Researcher: The target is a type II toxin-antitoxin system RelE/ParE family toxin from Caballeronia.

Target sequence: MIVDWRPRAVRRLDKIHSHLSKESFLAADAVFDTIVAAAATLPNHPYAYREGRVPNTREMVVLPNYIVVYRVKRDRILIVNVLHARQRYP

Starting minibinder: MSKEEKRLLMLEKLEYILEEVKKIAGSIIKYTDKNGEYEYPIFGQDDVKDIEEWIEKLKKGKIDEVEKDIDLDNIKEMLLEVKAVMKDEEEKKQ

Co-folded model of the target and the binder:
Amino acid sequence: MIVDWRPRAVRRLDKIHSHLSKESFLAADAVFDTIVAAAATLPNHPYAYREGRVPNTREMVVLPNYIVVYRVKRDRILIVNVLHARQRYP
Amino acid sequence: MSKEEKRLLMLEKLEYILEEVKKIAGSIIKYTDKNGEYEYPIFGQDDVKDIEEWIEKLKKGKIDEVEKDIDLDNIKEMLLEVKAVMKDEEEKKQ
């Protein structure tokens, strides 16, 4: 089972990296790598995370600041979006 | 489907999606842990900007540029997301 990143998800990840890079390339690279690595584990645990708001999707929280939205296909994990948190307040 | 037919279909769907996304901005997913509450907007102003740019490029015949970011299958998936958010918001108003 492979991990297939939709263009929208790639663009969202690139936007996150670009935003963080304004402060620190090291931090941006670390976040990028963490999200990609977390998504790479999904074939091992495709149904481990909660069902998403959109039908036939699931939501994996990463670094609590991000949600990877994905769909389980017969032959792949389809990464459809990466959402960036806006902290509401403790 | 010819390239021209695909371009027009993508344009039609994106124009519908844009109209609806502008109405449903602010839809969020919530997550809570010991450190606080986090909100993840499903659609926001960045989506509006992206869709407007894709529509502009499609009107100029630049389908190859748009397909680097979003293809017809992705557009159909986005339409399903919009419809799911619309249905949820309608149920809250009952």
């Amino acid at each position: 089972m492979i991990v297939d990143w939709r263009p929208r998800a790639v663009r969202r990840l690139d936007k996150i990296h670009s935003h963080l890079s304004k402060e620190s390339f090291l931090a941006a690279d670390a976040v990028f790598d963490t999200i990609v690595a977390a998504a790479a584990t999904l074939p091992n645990h495709p149904y481990a995370y909660r069902e998403g708001r959109v039908p036939n999707t699931r939501e994996m929280v990463v670094l609590p600041n991000y949600i990877v939205v994905y769909r389980v296909k017969r032959d792949r994990i389809l990464i459809v979006n990466v959402l960036h948190a806006r902290q509401r307040y403790p | 489907m010819s390239k021209e037919e695909k371009r027009l279909l993508m344009l039609e769907k994106l124009e519908y999606i844009l109209e609806e996304v502008k109405k449903i901005a602010g839809s969020i997913i919530k997550y809570t842990d010991k450190n606080g509450e986090y909100e993840y907007p499903i659609f926001g102003q960045d989506d509006v900007k992206d869709i407007e740019e894709w529509i502009e490029k499609l009107k100029k015949g630049k389908i190859d540029e748009v397909e680097k970011d979003i293809d017809l299958d992705n557009i159909k998936e986005m339409l399903l997301e919009v419809k799911a958010v619309m249905k949820d918001e309608e149920e809250k108003k009952q």

Modeller: Every structure and binding effect here comes from computation, not experiment.

Researcher: The binder's Leu80, in helix 4, has no steady contact with the target. Could L80E weaken the interaction?

Modeller: Unlikely; predicted binding stays similar. The glutamate finds no lasting partner either, which probably explains why. The starting design remains the parent sequence.

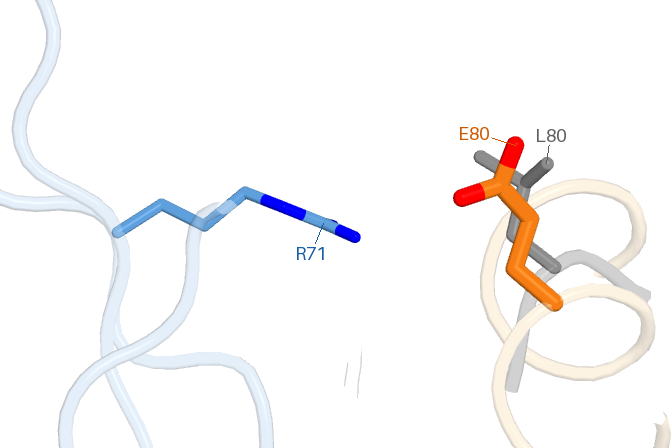
The L80E swap near target Arg71, with the old side chain gray, the new one orange and target residues blue. Here and below, any dashes link polar atoms that lie close in one sampled model; only those that persist from model to model count as bonds in the text.

Researcher: Binder Glu81, in the same helix, forms a salt bridge with target Arg8 and rests against Val54. Is E81I good or bad for binding?

Modeller: Bad, by prediction, so it is dropped. The mutant has no reliable bound pose, but isoleucine cannot pair with arginine's charge, so losing the salt bridge is a plausible cause.

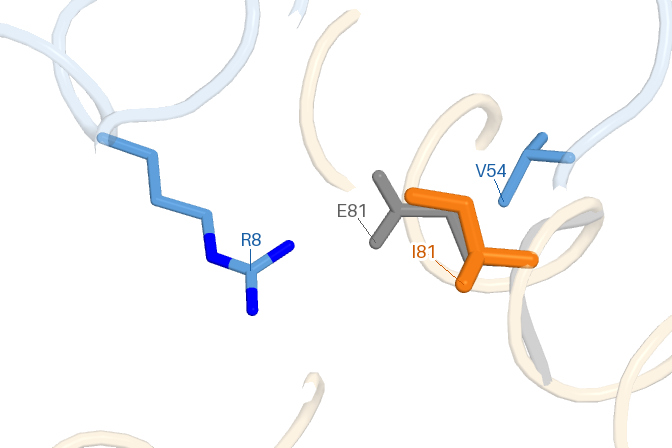
E81I laid onto the earlier design's pose, with target Arg8 and Val54.

Researcher: Binder Tyr40, in strand 2, hydrogen-bonds to the target's Pro64 backbone and nestles against its Tyr66, Ile67, Leu83 and Ala85. Is Y40Q beneficial, detrimental or neutral?

Modeller: Detrimental in the prediction, and not kept. No trustworthy pose emerges. Glutamine can hydrogen-bond, but it probably cannot cover this largely nonpolar patch as an aromatic ring does.

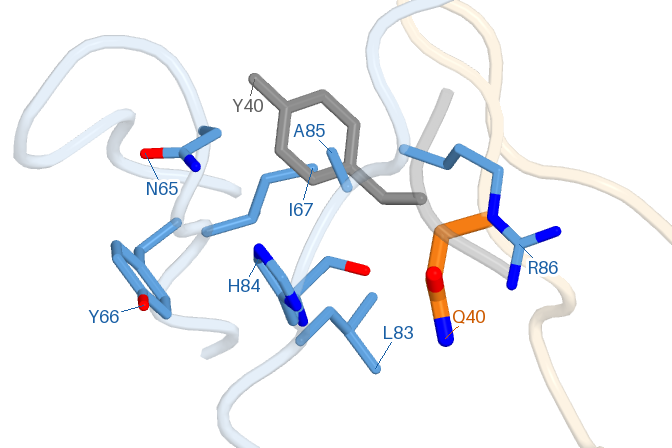
Y40Q with target residues including Tyr66, Ile67, Leu83 and Ala85.

Researcher: Binder Asp50, in helix 2, forms salt bridges with target Arg11 and Lys15. What would you expect from D50E?

Modeller: Expect roughly unchanged binding, so the parent sequence stays. The longer acid pairs with target Arg11 and Arg12, apparently an even trade. Binder Tyr31 gains contacts with target Pro64 and Ala85, and binder Tyr38 with target Asn65, to no clear benefit.

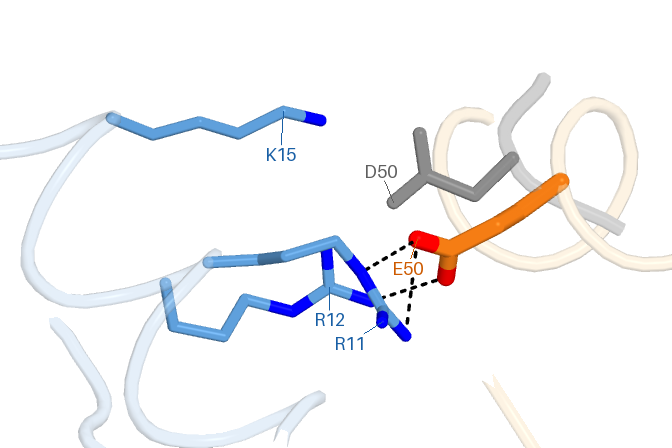
D50E with target Arg11, Arg12 and Lys15.

Researcher: Binder Asp69, in helix 3, only grazes target Pro7 and Arg11. Does D69L make the binder less effective?

Modeller: No; it is modelled as about equally effective, and is not adopted. Leu69 makes a backbone hydrogen bond with target Arg11, and binder Glu37 meets target Tyr89. Neither contact uses leucine's hydrophobic side chain, which may be why it adds little.

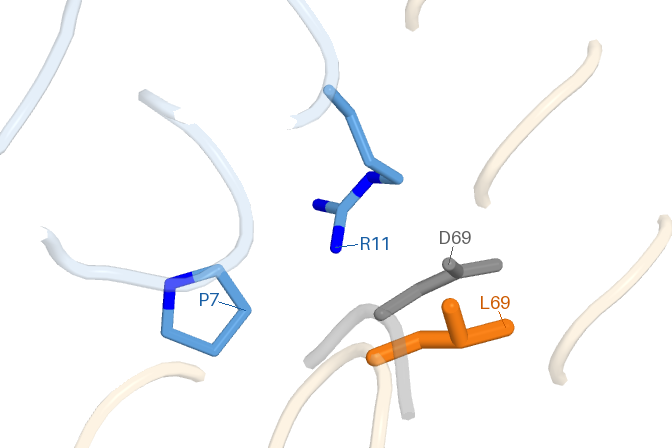
D69L with target Pro7 and Arg11.

Researcher: Binder Tyr31, in strand 1, leans on target Val61, while binder Val85, in helix 4, has no stable contact. I only have budget for mutants that improve binding. Does Y31F with V85A qualify?

Modeller: It doesn't; predicted binding is flat. Phe31 lies against target Arg50, Val61 and Ile67, and the new alanine stays unengaged. Binder Glu77 and Leu80 reach target Val80 and Val54 respectively, but binder Tyr38 loses target Ala85. The hydroxyl at position 31 seems dispensable, though the swaps could offset each other.

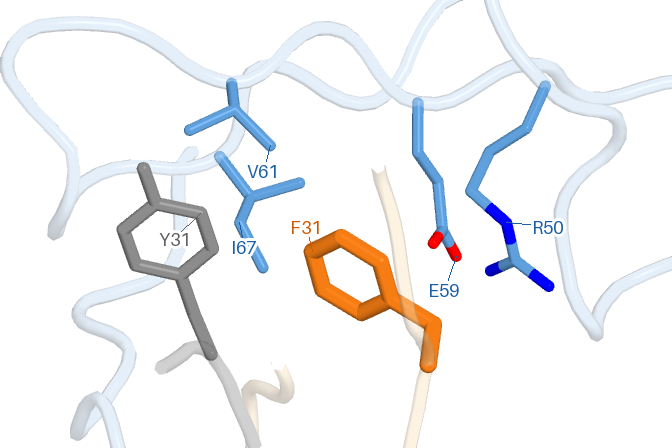
Y31F, with the old binder laid onto the new pose, beside target Arg50, Glu59, Val61 and Ile67.

Researcher: Binder Ile29, in strand 1, touches target Glu59 and Ile67, and binder Tyr38, in strand 2, touches target Pro64 and Ala85. Could I29R with Y38H weaken the interaction?

Modeller: Unlikely; it is expected to stay similar, and neither swap is kept. Arg29 pairs with target Glu59 and lies along Arg53, while His38 meets target Gln87. Binder Tyr31 takes up target Pro64, Ile67 and Ala85, perhaps compensating for the contacts given up.

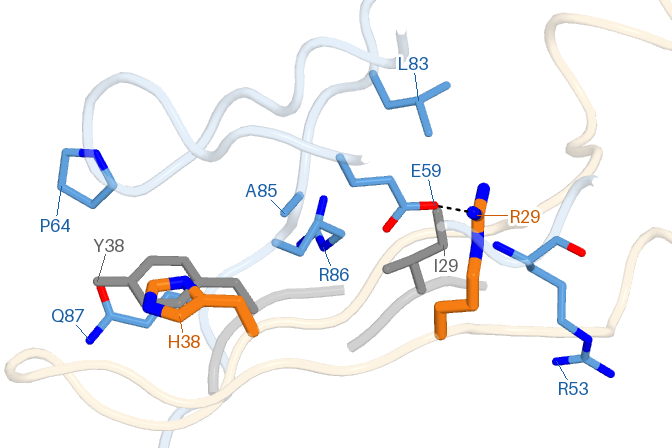
I29R and Y38H with target residues including Arg53, Glu59, Pro64, Ala85 and Gln87.

Researcher: Back at binder Tyr40, which covers the target's patch around Ile67 and Leu83, is Y40D good or bad for binding?

Modeller: Bad, as computed, so tyrosine stays. The pose is too uncertain to read contacts from. A short acid would likely leave the patch uncovered, and burying its charge there would be costly.

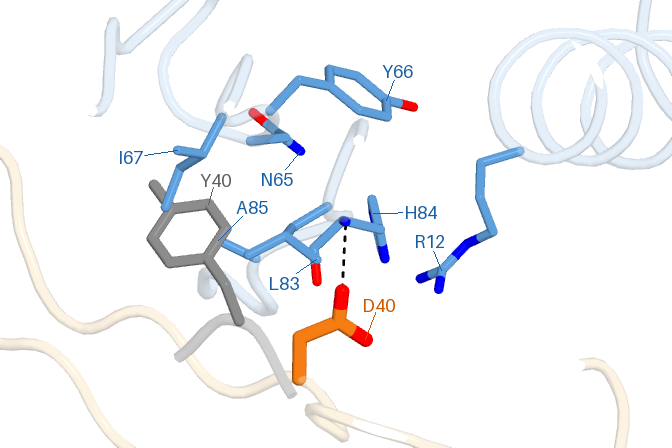
Y40D with target residues including Tyr66, Ile67, Leu83 and Ala85.

Researcher: Y40E with D50E replaces both that ring and the binder acid paired with target Arg11 and Lys15. Choose one label: beneficial, detrimental or neutral.

Modeller: Detrimental, with a large predicted loss, so the parent sequence stands. There is no dependable pose. Since D50E alone is neutral and the other Tyr40 swaps do harm, removing the ring is the likelier cause.

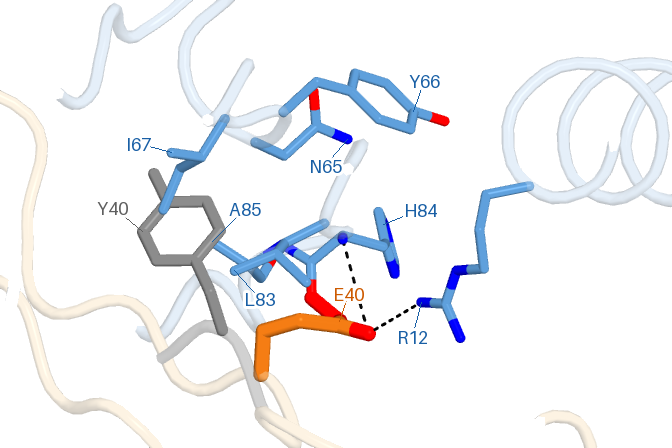
Y40E with target residues including Arg12, Tyr66, Ile67 and Leu83.

Researcher: In binder helix 4, Asn74 just brushes target Arg6 and Pro7, and binder Leu80 has no steady partner. What would you expect from N74D with L80E?

Modeller: Expect much stronger binding, probably. This mutant becomes the parent sequence. Asp74 forms a salt bridge with target Arg6 and sits against Arg8, while Glu80 only skims target Val54 and Arg71. Binder Asp69 and Ile70 also engage target Arg8, and binder Glu37 meets target Tyr89. Two salt bridges go, from binder Asp47 to target Arg8 and from binder Glu77 to target Arg6.

As L80E alone is neutral, the new acid beside Arg6 and Arg8 probably drives the gain, though the swaps may cooperate.

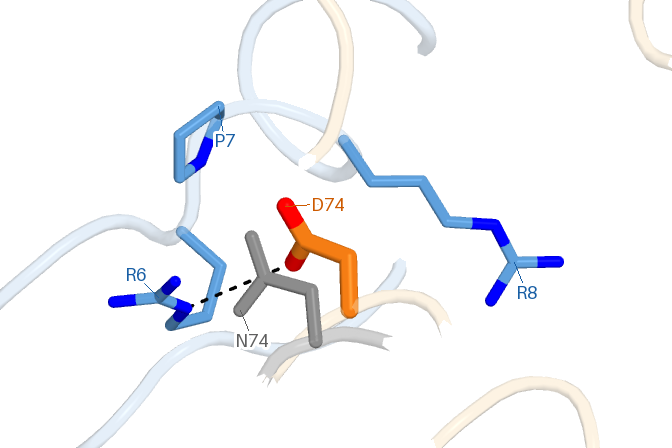
N74D with target Arg6, Pro7 and Arg8.

Researcher: Binder Lys76, also in helix 4, makes no lasting target contact. Does K76S make the binder less effective?

Modeller: Yes, less effective in the prediction, so lysine stays. Serine has no steady contact either, but binder Ile70 loses its hold on target Arg8. Serine favors helices less than lysine and might unsettle this segment, though direct contacts don't explain the loss.

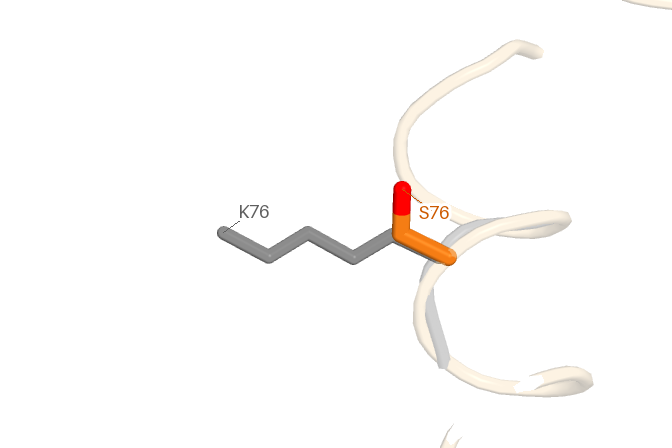
K76S, with no target residue close enough to be drawn.

Researcher: Binder Pro41, in the loop after strand 2, has no regular partner on the target. If I can only pay for improved binding, does P41I qualify?

Modeller: It qualifies; predicted binding goes up, and the swap joins the parent sequence. Ile41 lightly brushes target Leu83 and His84, and binder Asp74 settles against target Arg6. Replacing a rigid proline may let the loop fit better, since isoleucine's own contacts are marginal.

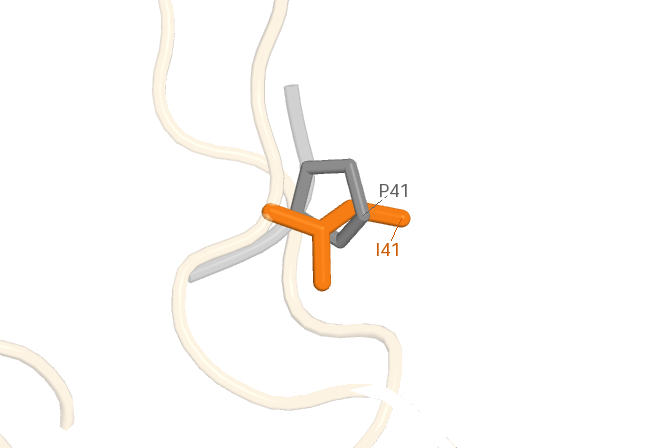
P41I, with no target residue near enough to be shown.

Researcher: Binder Glu20, in helix 1, has no stable target contact. Could E20Q weaken the interaction?

Modeller: Unlikely; it is predicted to strengthen it, and the swap is carried forward. Gln20 finds no steady partner either, so the contacts don't account for the gain.

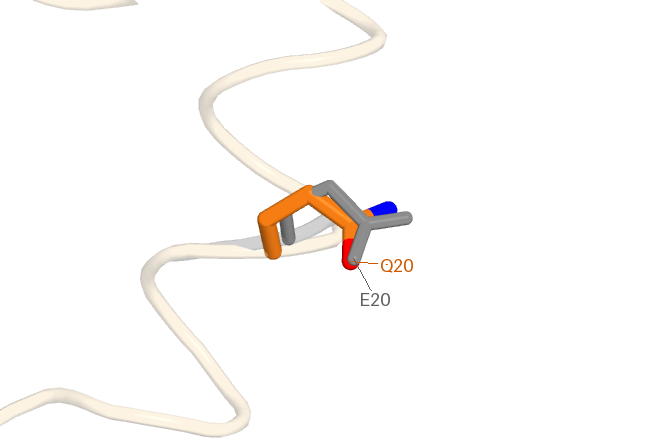
E20Q, with no target residue within drawing distance.

Researcher: In this parent sequence, binder Tyr40 hydrogen-bonds to target Glu59 and lies against Ile67, Leu83 and Ala85. Is Y40E alone good or bad for binding?

Modeller: Bad, as modelled, and it is set aside. Glu40 pairs with target Arg50 and still touches Ile67, but gives up Leu83 and Ala85 and sits near the like charge of Glu59. Binder Glu77 and Ala84 also lose packing against target Arg71 and Val54. As with glutamine and aspartate, the missing ring is the likely problem, even with a new salt bridge.

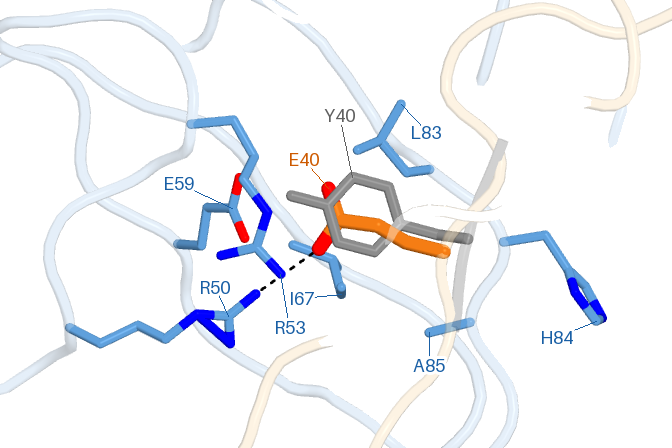
Y40E with target residues including Arg50, Glu59, Ile67, Leu83 and Ala85.

Researcher: Binder Tyr38 now rests on target Val61 and Gln87, while binder Asp74 pairs with target Arg6 and touches Arg8. Which label fits Y38E with D74E: beneficial, detrimental or neutral?

Modeller: Detrimental, by a wide predicted margin, so neither is kept. Glu38 pairs with target Arg50, and Glu74 keeps target Arg6 but loses Arg8. Binder Ile42, Asp46 and Asp47 gain polar contacts, while binder Asn35, Asp50 and Trp54 lose theirs with target Gln87, Lys15 and Arg11 respectively. Lost aromatic packing or a shift caused by the longer acid could be responsible; neither swap is isolated.

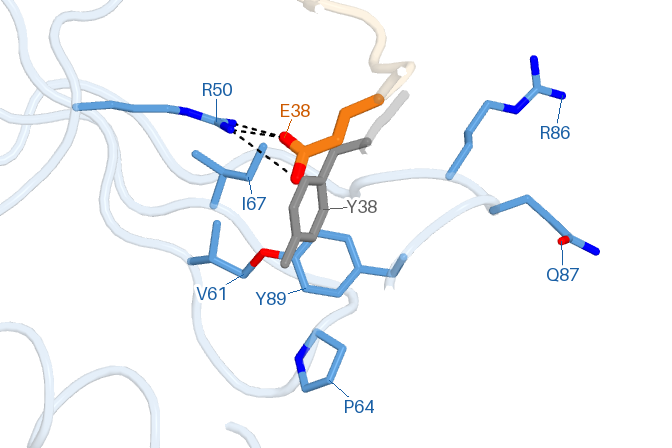
Y38E with target residues including Arg50, Val61 and Gln87.

Researcher: Binder Trp54, in helix 2, lies against target Arg11, and binder Ala84, in helix 4, against target Arg53 and Val54. What would you expect from W54N with A84I?

Modeller: Expect much weaker binding, likely, so the parent sequence is unchanged. Asn54 has no steady contact, while Ile84 keeps alanine's partners. Binder Ile70 loses target Arg8, and binder Glu81 loses target Val54. Removing tryptophan's broad face from the arginine may hurt, or isoleucine may crowd helix 4; this mutant cannot separate the two.

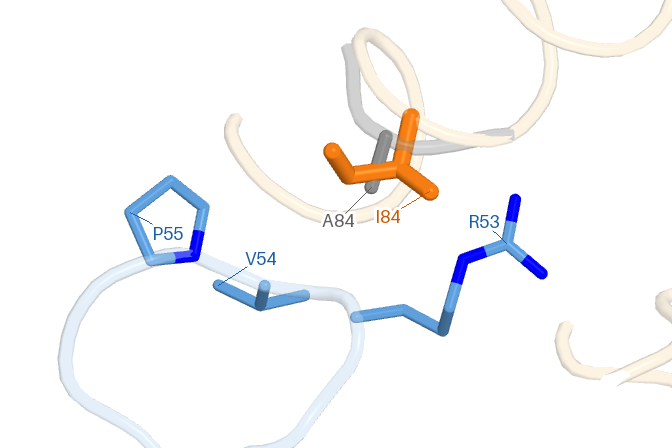
A84I with target Arg53, Val54 and Pro55.

Researcher: Which design is best overall?

Modeller: The one carrying E20Q, P41I, N74D and L80E. It is predicted to bind far better than the start, with a confidently modelled interface.

Final sequence: MSKEEKRLLMLEKLEYILEQVKKIAGSIIKYTDKNGEYEYIIFGQDDVKDIEEWIEKLKKGKIDEVEKDIDLDDIKEMLEEVKAVMKDEEEKKQ

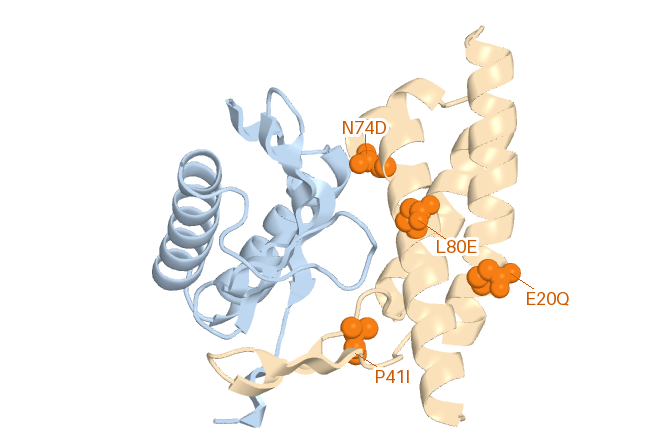
The whole final complex, with the target pale blue, the binder pale orange and side chains that differ from the start as orange spheres.

Researcher: What does this target want from a binder?

Modeller: The predictions favor well-placed acids facing its many arginines. The best supported are binder Asp74 at target Arg6 and binder Glu81 at target Arg8. Binder acids at 39, 47, 50, 69, 71, 77 and 88 add salt bridges, and position 50 accepts either length.

They also favor tyrosine at binder position 40, over target Ile67, Leu83 and Ala85, while strand 2 pairs its backbone with the target's C-terminal strand. Keeping binder Tyr38, Trp54 and a small residue at 84 looks prudent, though that evidence comes from double swaps.

They disfavor glutamine or an acid at binder position 40, isoleucine at 81 and serine at 76. Positions with little direct contact, such as 20 and 41, can still improve predicted binding, whereas extra negative charge does not appear to make up for lost packing.